# Editing an antibody against archaeal elongation factor 1-beta

Target, archaeal elongation factor 1-beta: MGITAVKMKLMPSSPEIDLDQIKEKSKELIEKNNGKNCNFEEEPIAFGLKAIIISFAWPEKQELEPLEKELKEIEDVSSVELIDIRRAFG

Starting antibody, heavy-chain and light-chain variable domains: VH: EVQLVQSGAEVKKPGESLKISCKGSGYSFTKHPIGWVRQMPGEGLEWLGIIVPYNGETKYSPSFQGQVTISVDKSINTAYLHWSSLKASDTAMYFCARVVLPKTDTPHPVFKLDPWGQGTLVTVSS VL: EIQMTQSPSTLSASVGDRVTITCRASQSISNNLAWYQQKPGKAPKLLIYKASTLHSGVPSRFSASGSGTEFTLTISGLQPDDFATYYCQQSYNYQFAFGQGTKVEIK

Folding the sequences together gives this model.
Amino acid sequence: MGITAVKMKLMPSSPEIDLDQIKEKSKELIEKNNGKNCNFEEEPIAFGLKAIIISFAWPEKQELEPLEKELKEIEDVSSVELIDIRRAFG
Amino acid sequence: EVQLVQSGAEVKKPGESLKISCKGSGYSFTKHPIGWVRQMPGEGLEWLGIIVPYNGETKYSPSFQGQVTISVDKSINTAYLHWSSLKASDTAMYFCARVVLPKTDTPHPVFKLDPWGQGTLVTVSS
Amino acid sequence: EIQMTQSPSTLSASVGDRVTITCRASQSISNNLAWYQQKPGKAPKLLIYKASTLHSGVPSRFSASGSGTEFTLTISGLQPDDFATYYCQQSYNYQFAFGQGTKVEIK
């Protein structure tokens, strides 16, 4: 089964939000849908906000839209952007 | 009810200092930046700059860098616009507005200004 | 720095008219555009954000569209309360700027 490498950018709704809680919820949602190898980075943006960059492996033929909708529903998340998607060979 | 209430009108002479205020109520003041907007008599809206009450960070429009100081006292939910030495060209209506990053179904963050304060008229004349 | 240009600068119309205001950006701002209404002596009020989303409590006769560099605000069935000045405002890449405004006057 092929693997897709995915990066998503999540914006919190305010600068005082605990990013670790968002990371934990995101990891749970990704893993629930057969995603694996979650890695997180923080990117300072503006106005005290830090974006969360999530990198993970996703089943190649599985749609991302359901995951995107679930991530957008996280209370402290204002937006979700798909910033990179790449297929692995094999 | 979310409100921003600004201090009253000011009549000043050139060279005087002035600090006008914008007090927020009905929401968590530290969750949202406050923006300042100038409107000169008979003219449009001009962005001055923004302050983040949570950490005090400011970002000014390049045209206004060094012209005014934006500050906040988060213990009383109040943002300020401060001139150390007023000029006649500072005569204008000044608005504060709450900067909101709403939840969105689009891939990019968007912003809105809601609500606005009622405005503070500053008149500087010799 | 992104320049925002509105057209027309002034618009004369009658109650019941359909009016359209255009806002153009000097580079793409995606959907990072809001529209505000201002009456003389009053603070601006939010009408539209995210290019086309109606703010809570705004009458359905207001609508907006566009993305990238060209945006429109439309008032279908102009009412007496709609005679005001309208501003677009971009917030792309965490920077803020207003268009110069469009005054809607009674014919």

The site spans the target's Ser13–Glu16 loop, a loop bearing Phe47, and a stretch running from helical Lys72 through a loop into the strand at Ser78–Glu81. Residues are numbered sequentially along each chain, not by an antibody scheme. All structures and binding effects here are computed, not measured. Each round edits the baseline, the best design so far, and is compared with it.

## The Ser78 strand and the Phe47 loop

Round 1 changes heavy-chain threonine 104 to isoleucine in CDR-H3, and predicted affinity falls. The threonine makes a backbone-to-backbone hydrogen bond with target Ser78 and lies against Ser79. The isoleucine cannot be placed with confidence, so any explanation is tentative, but a larger, nonpolar group may suit this polar strand poorly. Threonine stays.

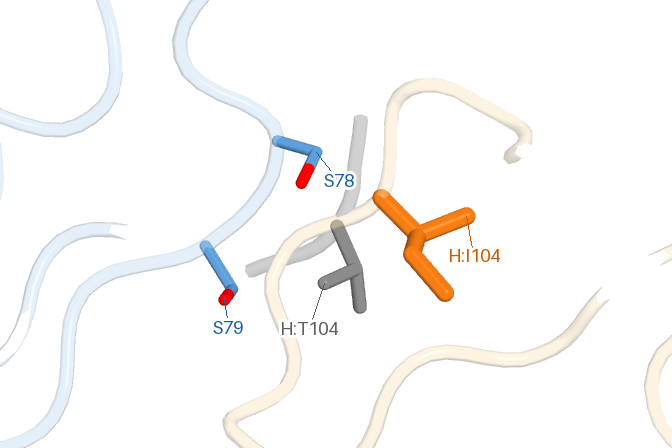
Heavy-chain threonine 104 to isoleucine beside target Ser78 and Ser79, with the old side chain gray, the new one orange and target residues blue. Each close-up shows one of several predicted models, with close polar atoms joined by dashes; the text goes by what most predictions agree on, which may be fewer bonds.

In round 2, light-chain tyrosine 94 to leucine in CDR-L3 makes the modelled interface deteriorate. Tyrosine covers target Met11, Ile45, Ala46 and Phe47, whereas leucine misses Met11. Heavy-chain contacts around Phe47 also shift. The broad ring probably spans this hydrophobic patch better, and it is retained.

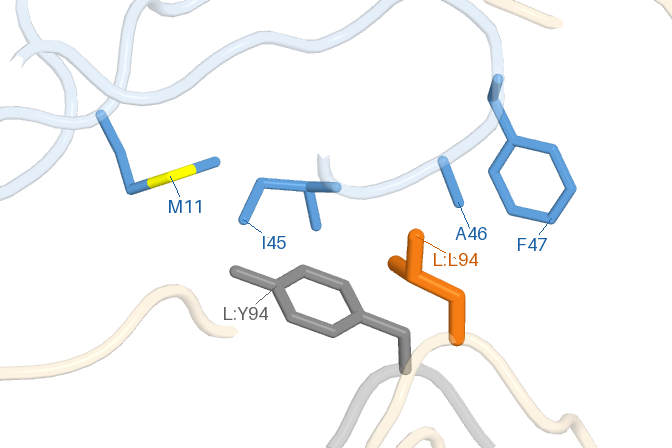
Light-chain tyrosine 94 to leucine, with target Met11, Ile45, Ala46 and Phe47.

## Around Pro15 and Phe47

Round 3 pairs heavy-chain proline 33 to tyrosine in CDR-H1 with leucine 101 to glutamine in CDR-H3. Predicted affinity rises. Proline only grazes target Phe47, while tyrosine rests against both Pro15 and Phe47. Glutamine keeps leucine's contact with Ser78, reaches Ser13, and hydrogen-bonds to Ser78 and the Pro12 backbone. Either the ring packing or the polar bonds could be responsible, and both edits enter the baseline.

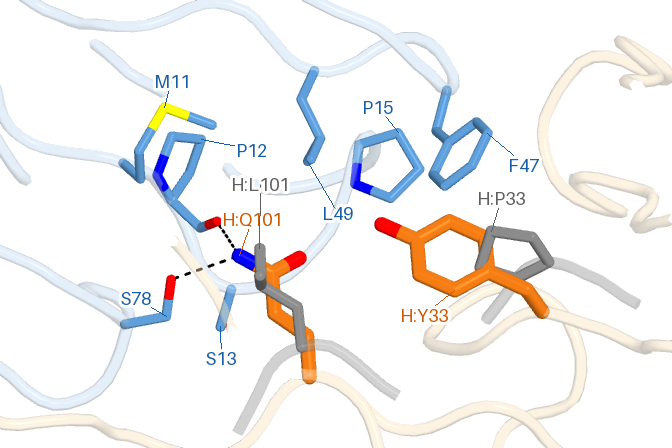
Heavy-chain proline 33 to tyrosine and leucine 101 to glutamine, with target residues including Pro12, Ser13, Pro15, Phe47 and Ser78.

With heavy-chain tyrosine 54 to alanine in CDR-H2, round 4 sees predicted affinity fall. Tyrosine lies across target Pro15 and Glu16, but alanine scarcely reaches Pro15. A lone methyl group seems to offer too little in exchange for the ring, even though heavy-chain Val52 gains contact with Pro15. The edit is dropped.

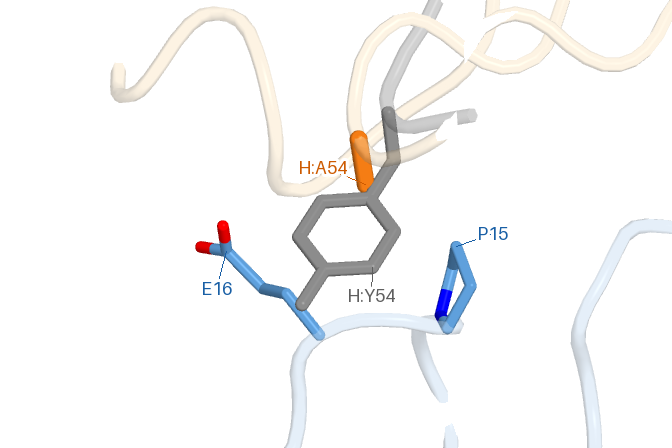
Heavy-chain tyrosine 54 to alanine, near target Pro15 and Glu16.

Round 5 takes heavy-chain isoleucine 50 to phenylalanine, also in CDR-H2, and the modelled interface improves. Both side chains touch target Phe47, but an aromatic partner may fit it more closely. Among other shifts, heavy-chain Tyr33 gains a hydrogen bond to the Phe47 backbone, so part of the benefit could be indirect. Phe50 joins the baseline.

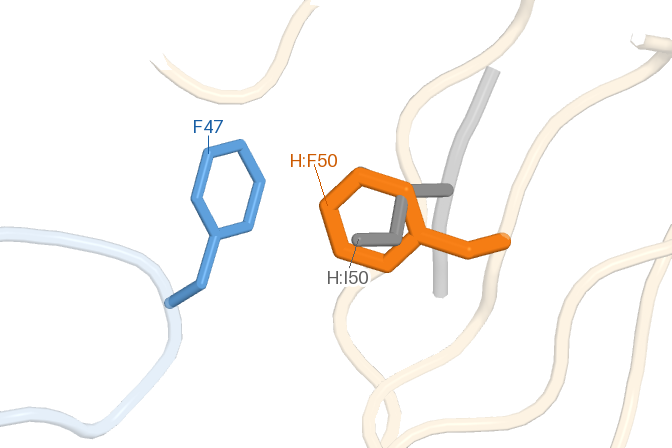
Heavy-chain isoleucine 50 to phenylalanine, beside target Phe47.

## The Lys72 turn and the rim of the site

In round 6, heavy-chain lysine 103 to arginine in CDR-H3 lowers predicted affinity. Lysine donates hydrogen bonds to the backbone of target Lys72, Ile74, Glu75 and Val77. Arginine keeps these except for Glu75, and the backbone of heavy-chain Thr104 loses its bond to Lys72. This cluster of carbonyls at a helix end probably fits a compact ammonium group better than a broad, flat guanidinium. Lysine remains.

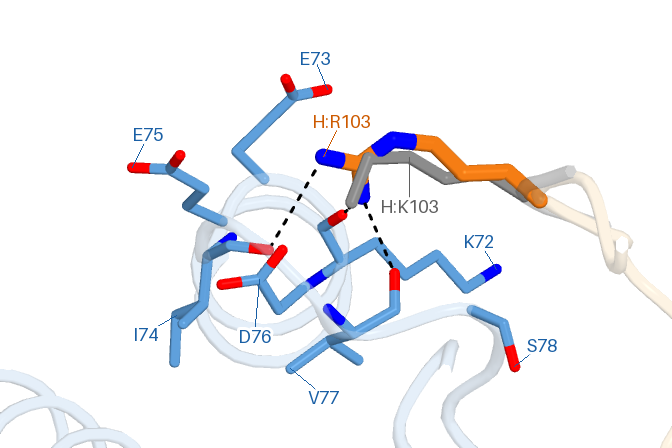
Heavy-chain lysine 103 to arginine, with the target stretch from Lys72 to Ser78.

Round 7 combines heavy-chain glutamate 57 to tyrosine in CDR-H2 with aspartate 105 to glutamate in CDR-H3, and predicted affinity falls sharply. Position 57 still touches target Phe47, and position 105 still forms a salt bridge with Lys72. However, heavy-chain Tyr33 loses its bond to the Phe47 backbone, and light-chain Tyr94 leaves Ala46. Another ring may crowd this region, but the blame cannot be assigned to either edit alone. Neither is kept.

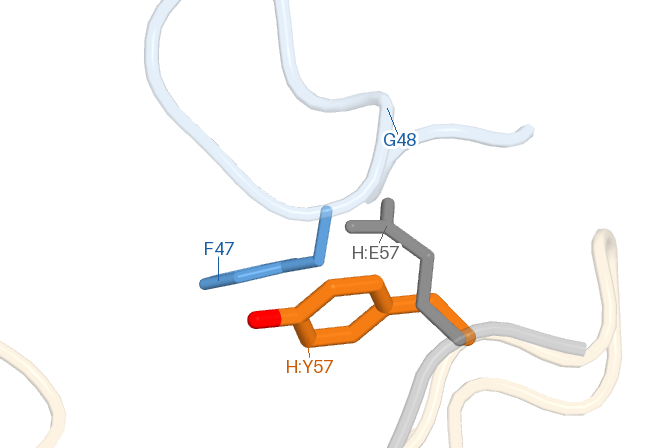
Heavy-chain glutamate 57 to tyrosine, near target Phe47 and Gly48.

Heavy-chain lysine 31 to isoleucine in CDR-H1 is the edit in round 8, and the modelled interface deteriorates markedly. Lys31 hydrogen-bonds through its backbone to target Ser14 and lies against Glu16. Isoleucine touches both but lacks the bond. It also removes a positive charge near acidic Glu16 and Asp76, which may help explain the size of the loss. The baseline keeps lysine.

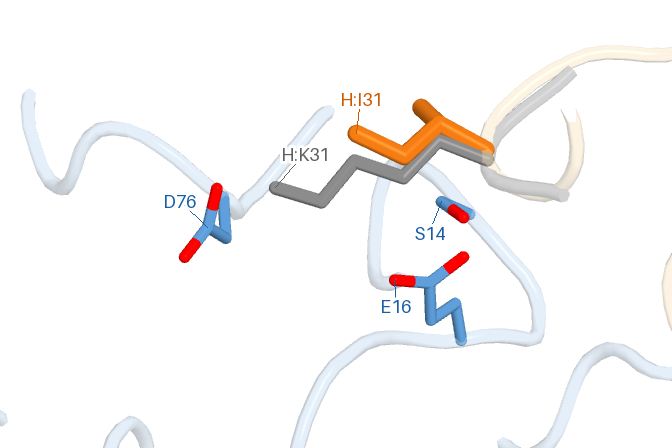
Heavy-chain lysine 31 to isoleucine, with target Ser14, Glu16 and Asp76.

## The rings facing Pro15 and Phe47

Round 9 changes heavy-chain tyrosine 54 to proline, and predicted affinity rises. Proline gives up target Glu16 but stays against Pro15, which heavy-chain Val52 now also touches. Contacts alone do not explain the gain, since alanine brought in Val52 too. Unlike alanine, proline maintains real packing on Pro15, and it may also stiffen CDR-H2 in a useful shape. It is carried forward.

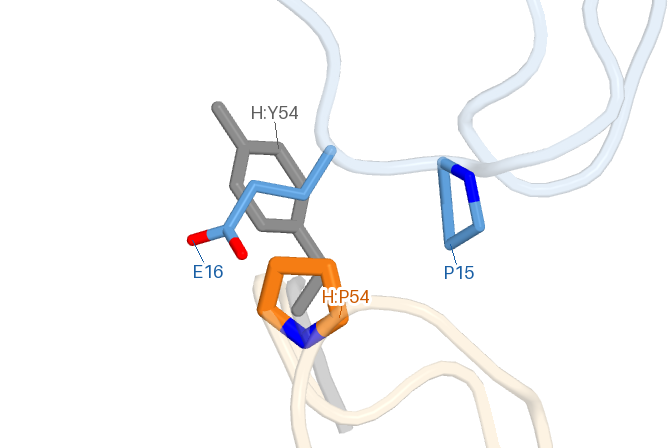
Heavy-chain tyrosine 54 to proline, near target Pro15 and Glu16.

In round 10, heavy-chain tyrosine 33 to phenylalanine accompanies proline 54 to phenylalanine. Predicted affinity falls. Phe33 keeps target Pro15 but loses both the packing and the hydrogen bond with Phe47. Phe54 regains Glu16, while heavy-chain Val52 leaves Pro15 and Gln101 loses Pro12 and Ser13. The missing hydroxyl and the loss of proline's rigidity are both plausible causes, and the pair is discarded.

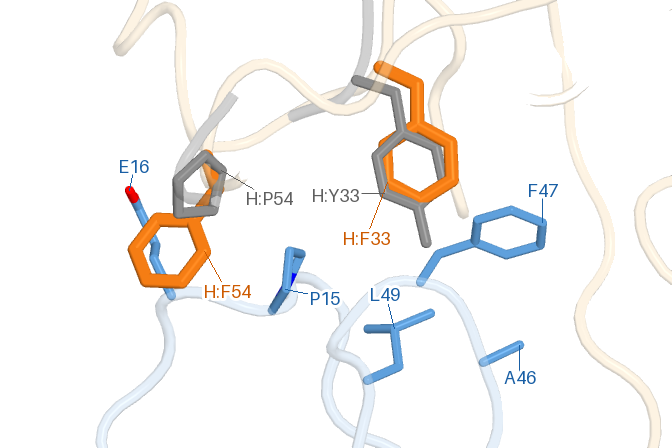
Heavy-chain tyrosine 33 to phenylalanine and proline 54 to phenylalanine, with target Pro15, Glu16, Ala46, Phe47 and Leu49.

Round 11 couples heavy-chain tyrosine 33 to phenylalanine with phenylalanine 50 to tyrosine, and the modelled interface deteriorates greatly. Phe33 touches target Pro15 and Leu49 but again lets go of Phe47. Tyr50 still contacts Phe47, with no hydrogen bond to the target to offset burying its hydroxyl. Moving a hydroxyl from one ring to the other thus appears costly, although neither edit is tested alone. The baseline is unchanged.

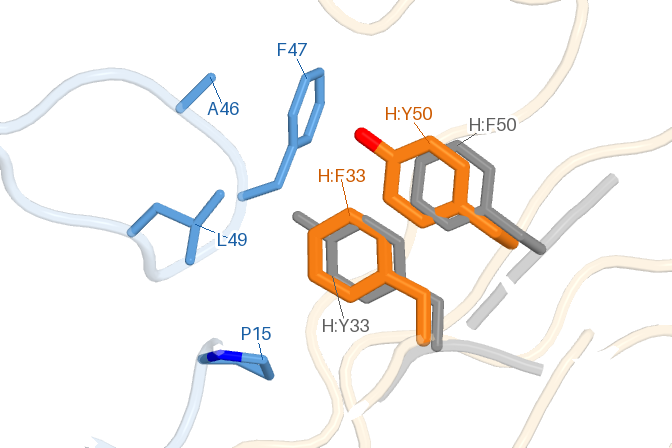
Heavy-chain tyrosine 33 to phenylalanine and phenylalanine 50 to tyrosine, with target Pro15, Ala46, Phe47 and Leu49.

## CDR-H3 from Leu49 to Lys72

For round 12, heavy-chain glutamine 101 to isoleucine raises predicted affinity. Glutamine's hydrogen bonds to target Pro12 and Ser78 disappear, while isoleucine keeps Ser13 and reaches Leu49. Polar groups must shed water to bind, so those bonds may have been worth less than a hydrophobic contact. The starting leucine touched Ser78 instead, suggesting that shape matters too. Ile101 enters the baseline.

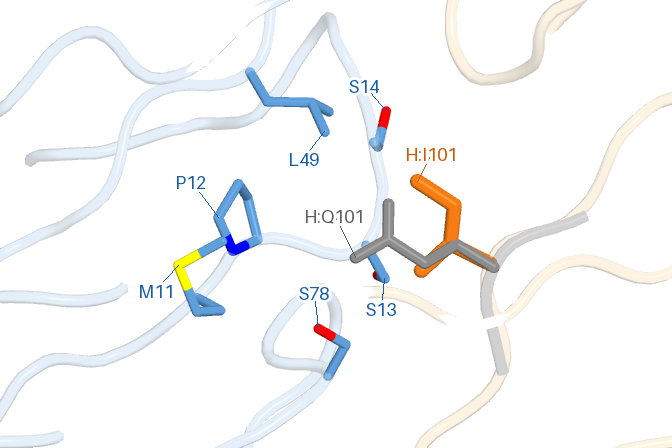
Heavy-chain glutamine 101 to isoleucine, with target residues including Pro12, Ser13, Leu49 and Ser78.

Round 13 changes heavy-chain isoleucine 101 to serine, and predicted affinity falls. Serine still touches target Ser13 but cannot reach Leu49. This supports the inference that nonpolar bulk toward Leu49 is what helps here, and isoleucine stays.

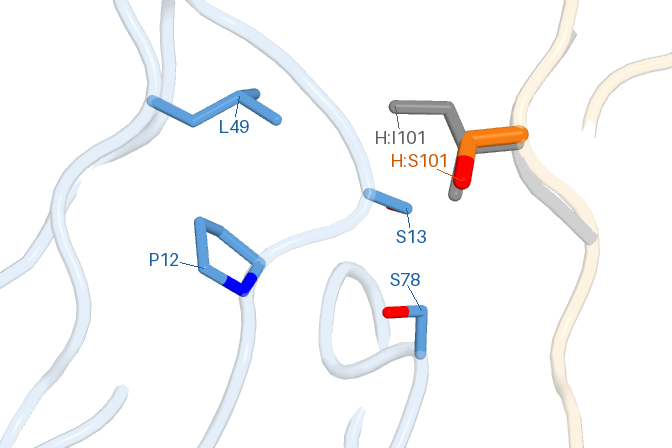
Heavy-chain isoleucine 101 to serine, with target Pro12, Ser13, Leu49 and Ser78.

In round 14, heavy-chain aspartate 105 to proline leaves predicted affinity essentially unchanged. The salt bridge with target Lys72 goes, as does the backbone bond from heavy-chain Thr104 to Lys72, and proline makes no lasting target contact. These interactions may contribute little, or proline's rigidity may compensate. The baseline retains aspartate.

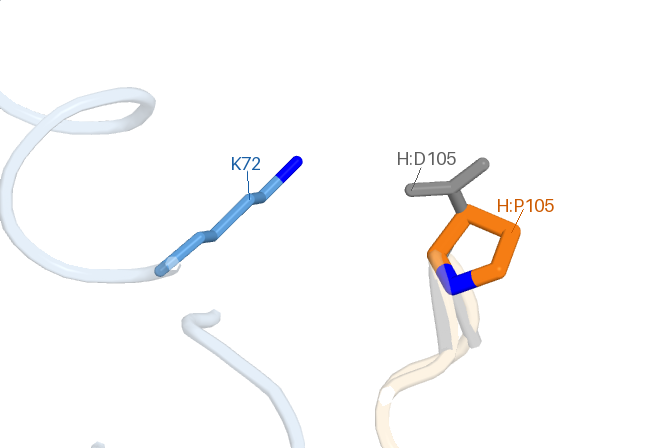
Heavy-chain aspartate 105 to proline, beside target Lys72.

Round 15 takes heavy-chain lysine 103 to leucine, and predicted affinity falls steeply. Leucine rests on target Ser13 and cannot replace lysine's hydrogen bonds to the backbone of Lys72, Ile74 and Val77. Heavy-chain Lys31 also loses its bond to Ser14. Together with the milder loss for arginine, this suggests that the pocket needs a positively charged donor and prefers lysine's shape. The edit is not kept.

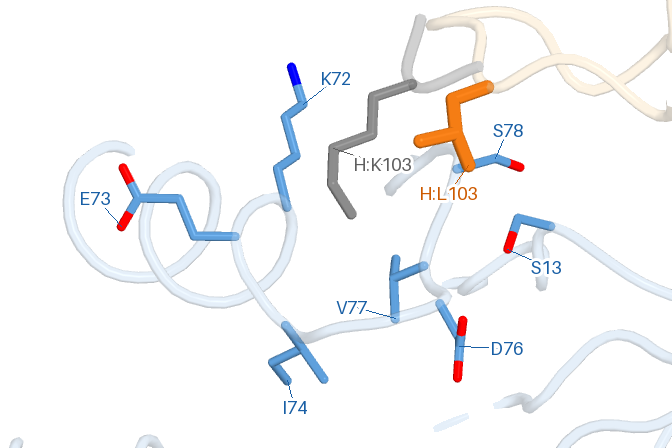
Heavy-chain lysine 103 to leucine, with target residues including Ser13, Lys72, Ile74 and Val77.

## The whole interface

The best design is the baseline set in round 12: VH: EVQLVQSGAEVKKPGESLKISCKGSGYSFTKHYIGWVRQMPGEGLEWLGFIVPPNGETKYSPSFQGQVTISVDKSINTAYLHWSSLKASDTAMYFCARVVIPKTDTPHPVFKLDPWGQGTLVTVSS VL: EIQMTQSPSTLSASVGDRVTITCRASQSISNNLAWYQQKPGKAPKLLIYKASTLHSGVPSRFSASGSGTEFTLTISGLQPDDFATYYCQQSYNYQFAFGQGTKVEIK

It differs from the start by heavy-chain Tyr33, Phe50, Pro54 and Ile101. Its predicted affinity is far higher, and its interface is modelled with confidence.

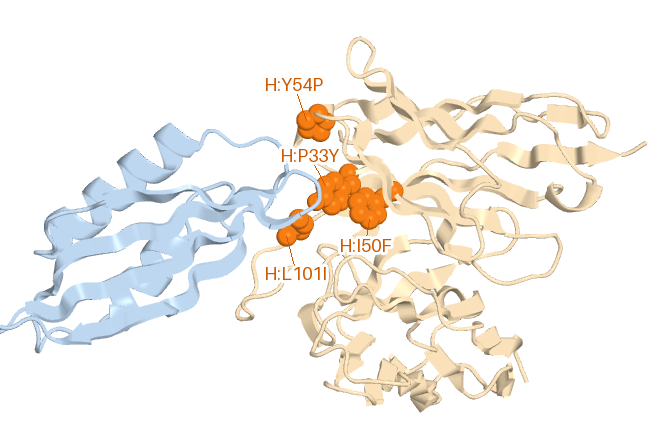
The final complex, with the target pale blue, the antibody pale orange and side chains that differ from the start as orange spheres.

The predictions favor surrounding target Phe47 with aromatic side chains: heavy-chain Tyr33 and Phe50, and light-chain Tyr94. Tyr33 also offers a hydroxyl to the target backbone, though its contribution is never isolated. Heavy-chain position 54 does best with proline against Pro15, and position 101 with a hydrophobic isoleucine that reaches Leu49.

On the polar side, the predictions favor heavy-chain Lys103 among the carbonyls of the Lys72–Val77 turn, Thr104 along the Ser78 strand, and Lys31, which in the final model bonds to Ser14 and forms a salt bridge with Asp76. The salt bridge from heavy-chain Asp105 appears replaceable. They argue against hydrophobic replacements at heavy-chain 31, 103 and 104, arginine at 103, alanine at 54, serine at 101, and leucine at light-chain 94. The heavy-chain pairings to avoid are Tyr57 with Glu105, and Phe33 with either Tyr50 or Phe54.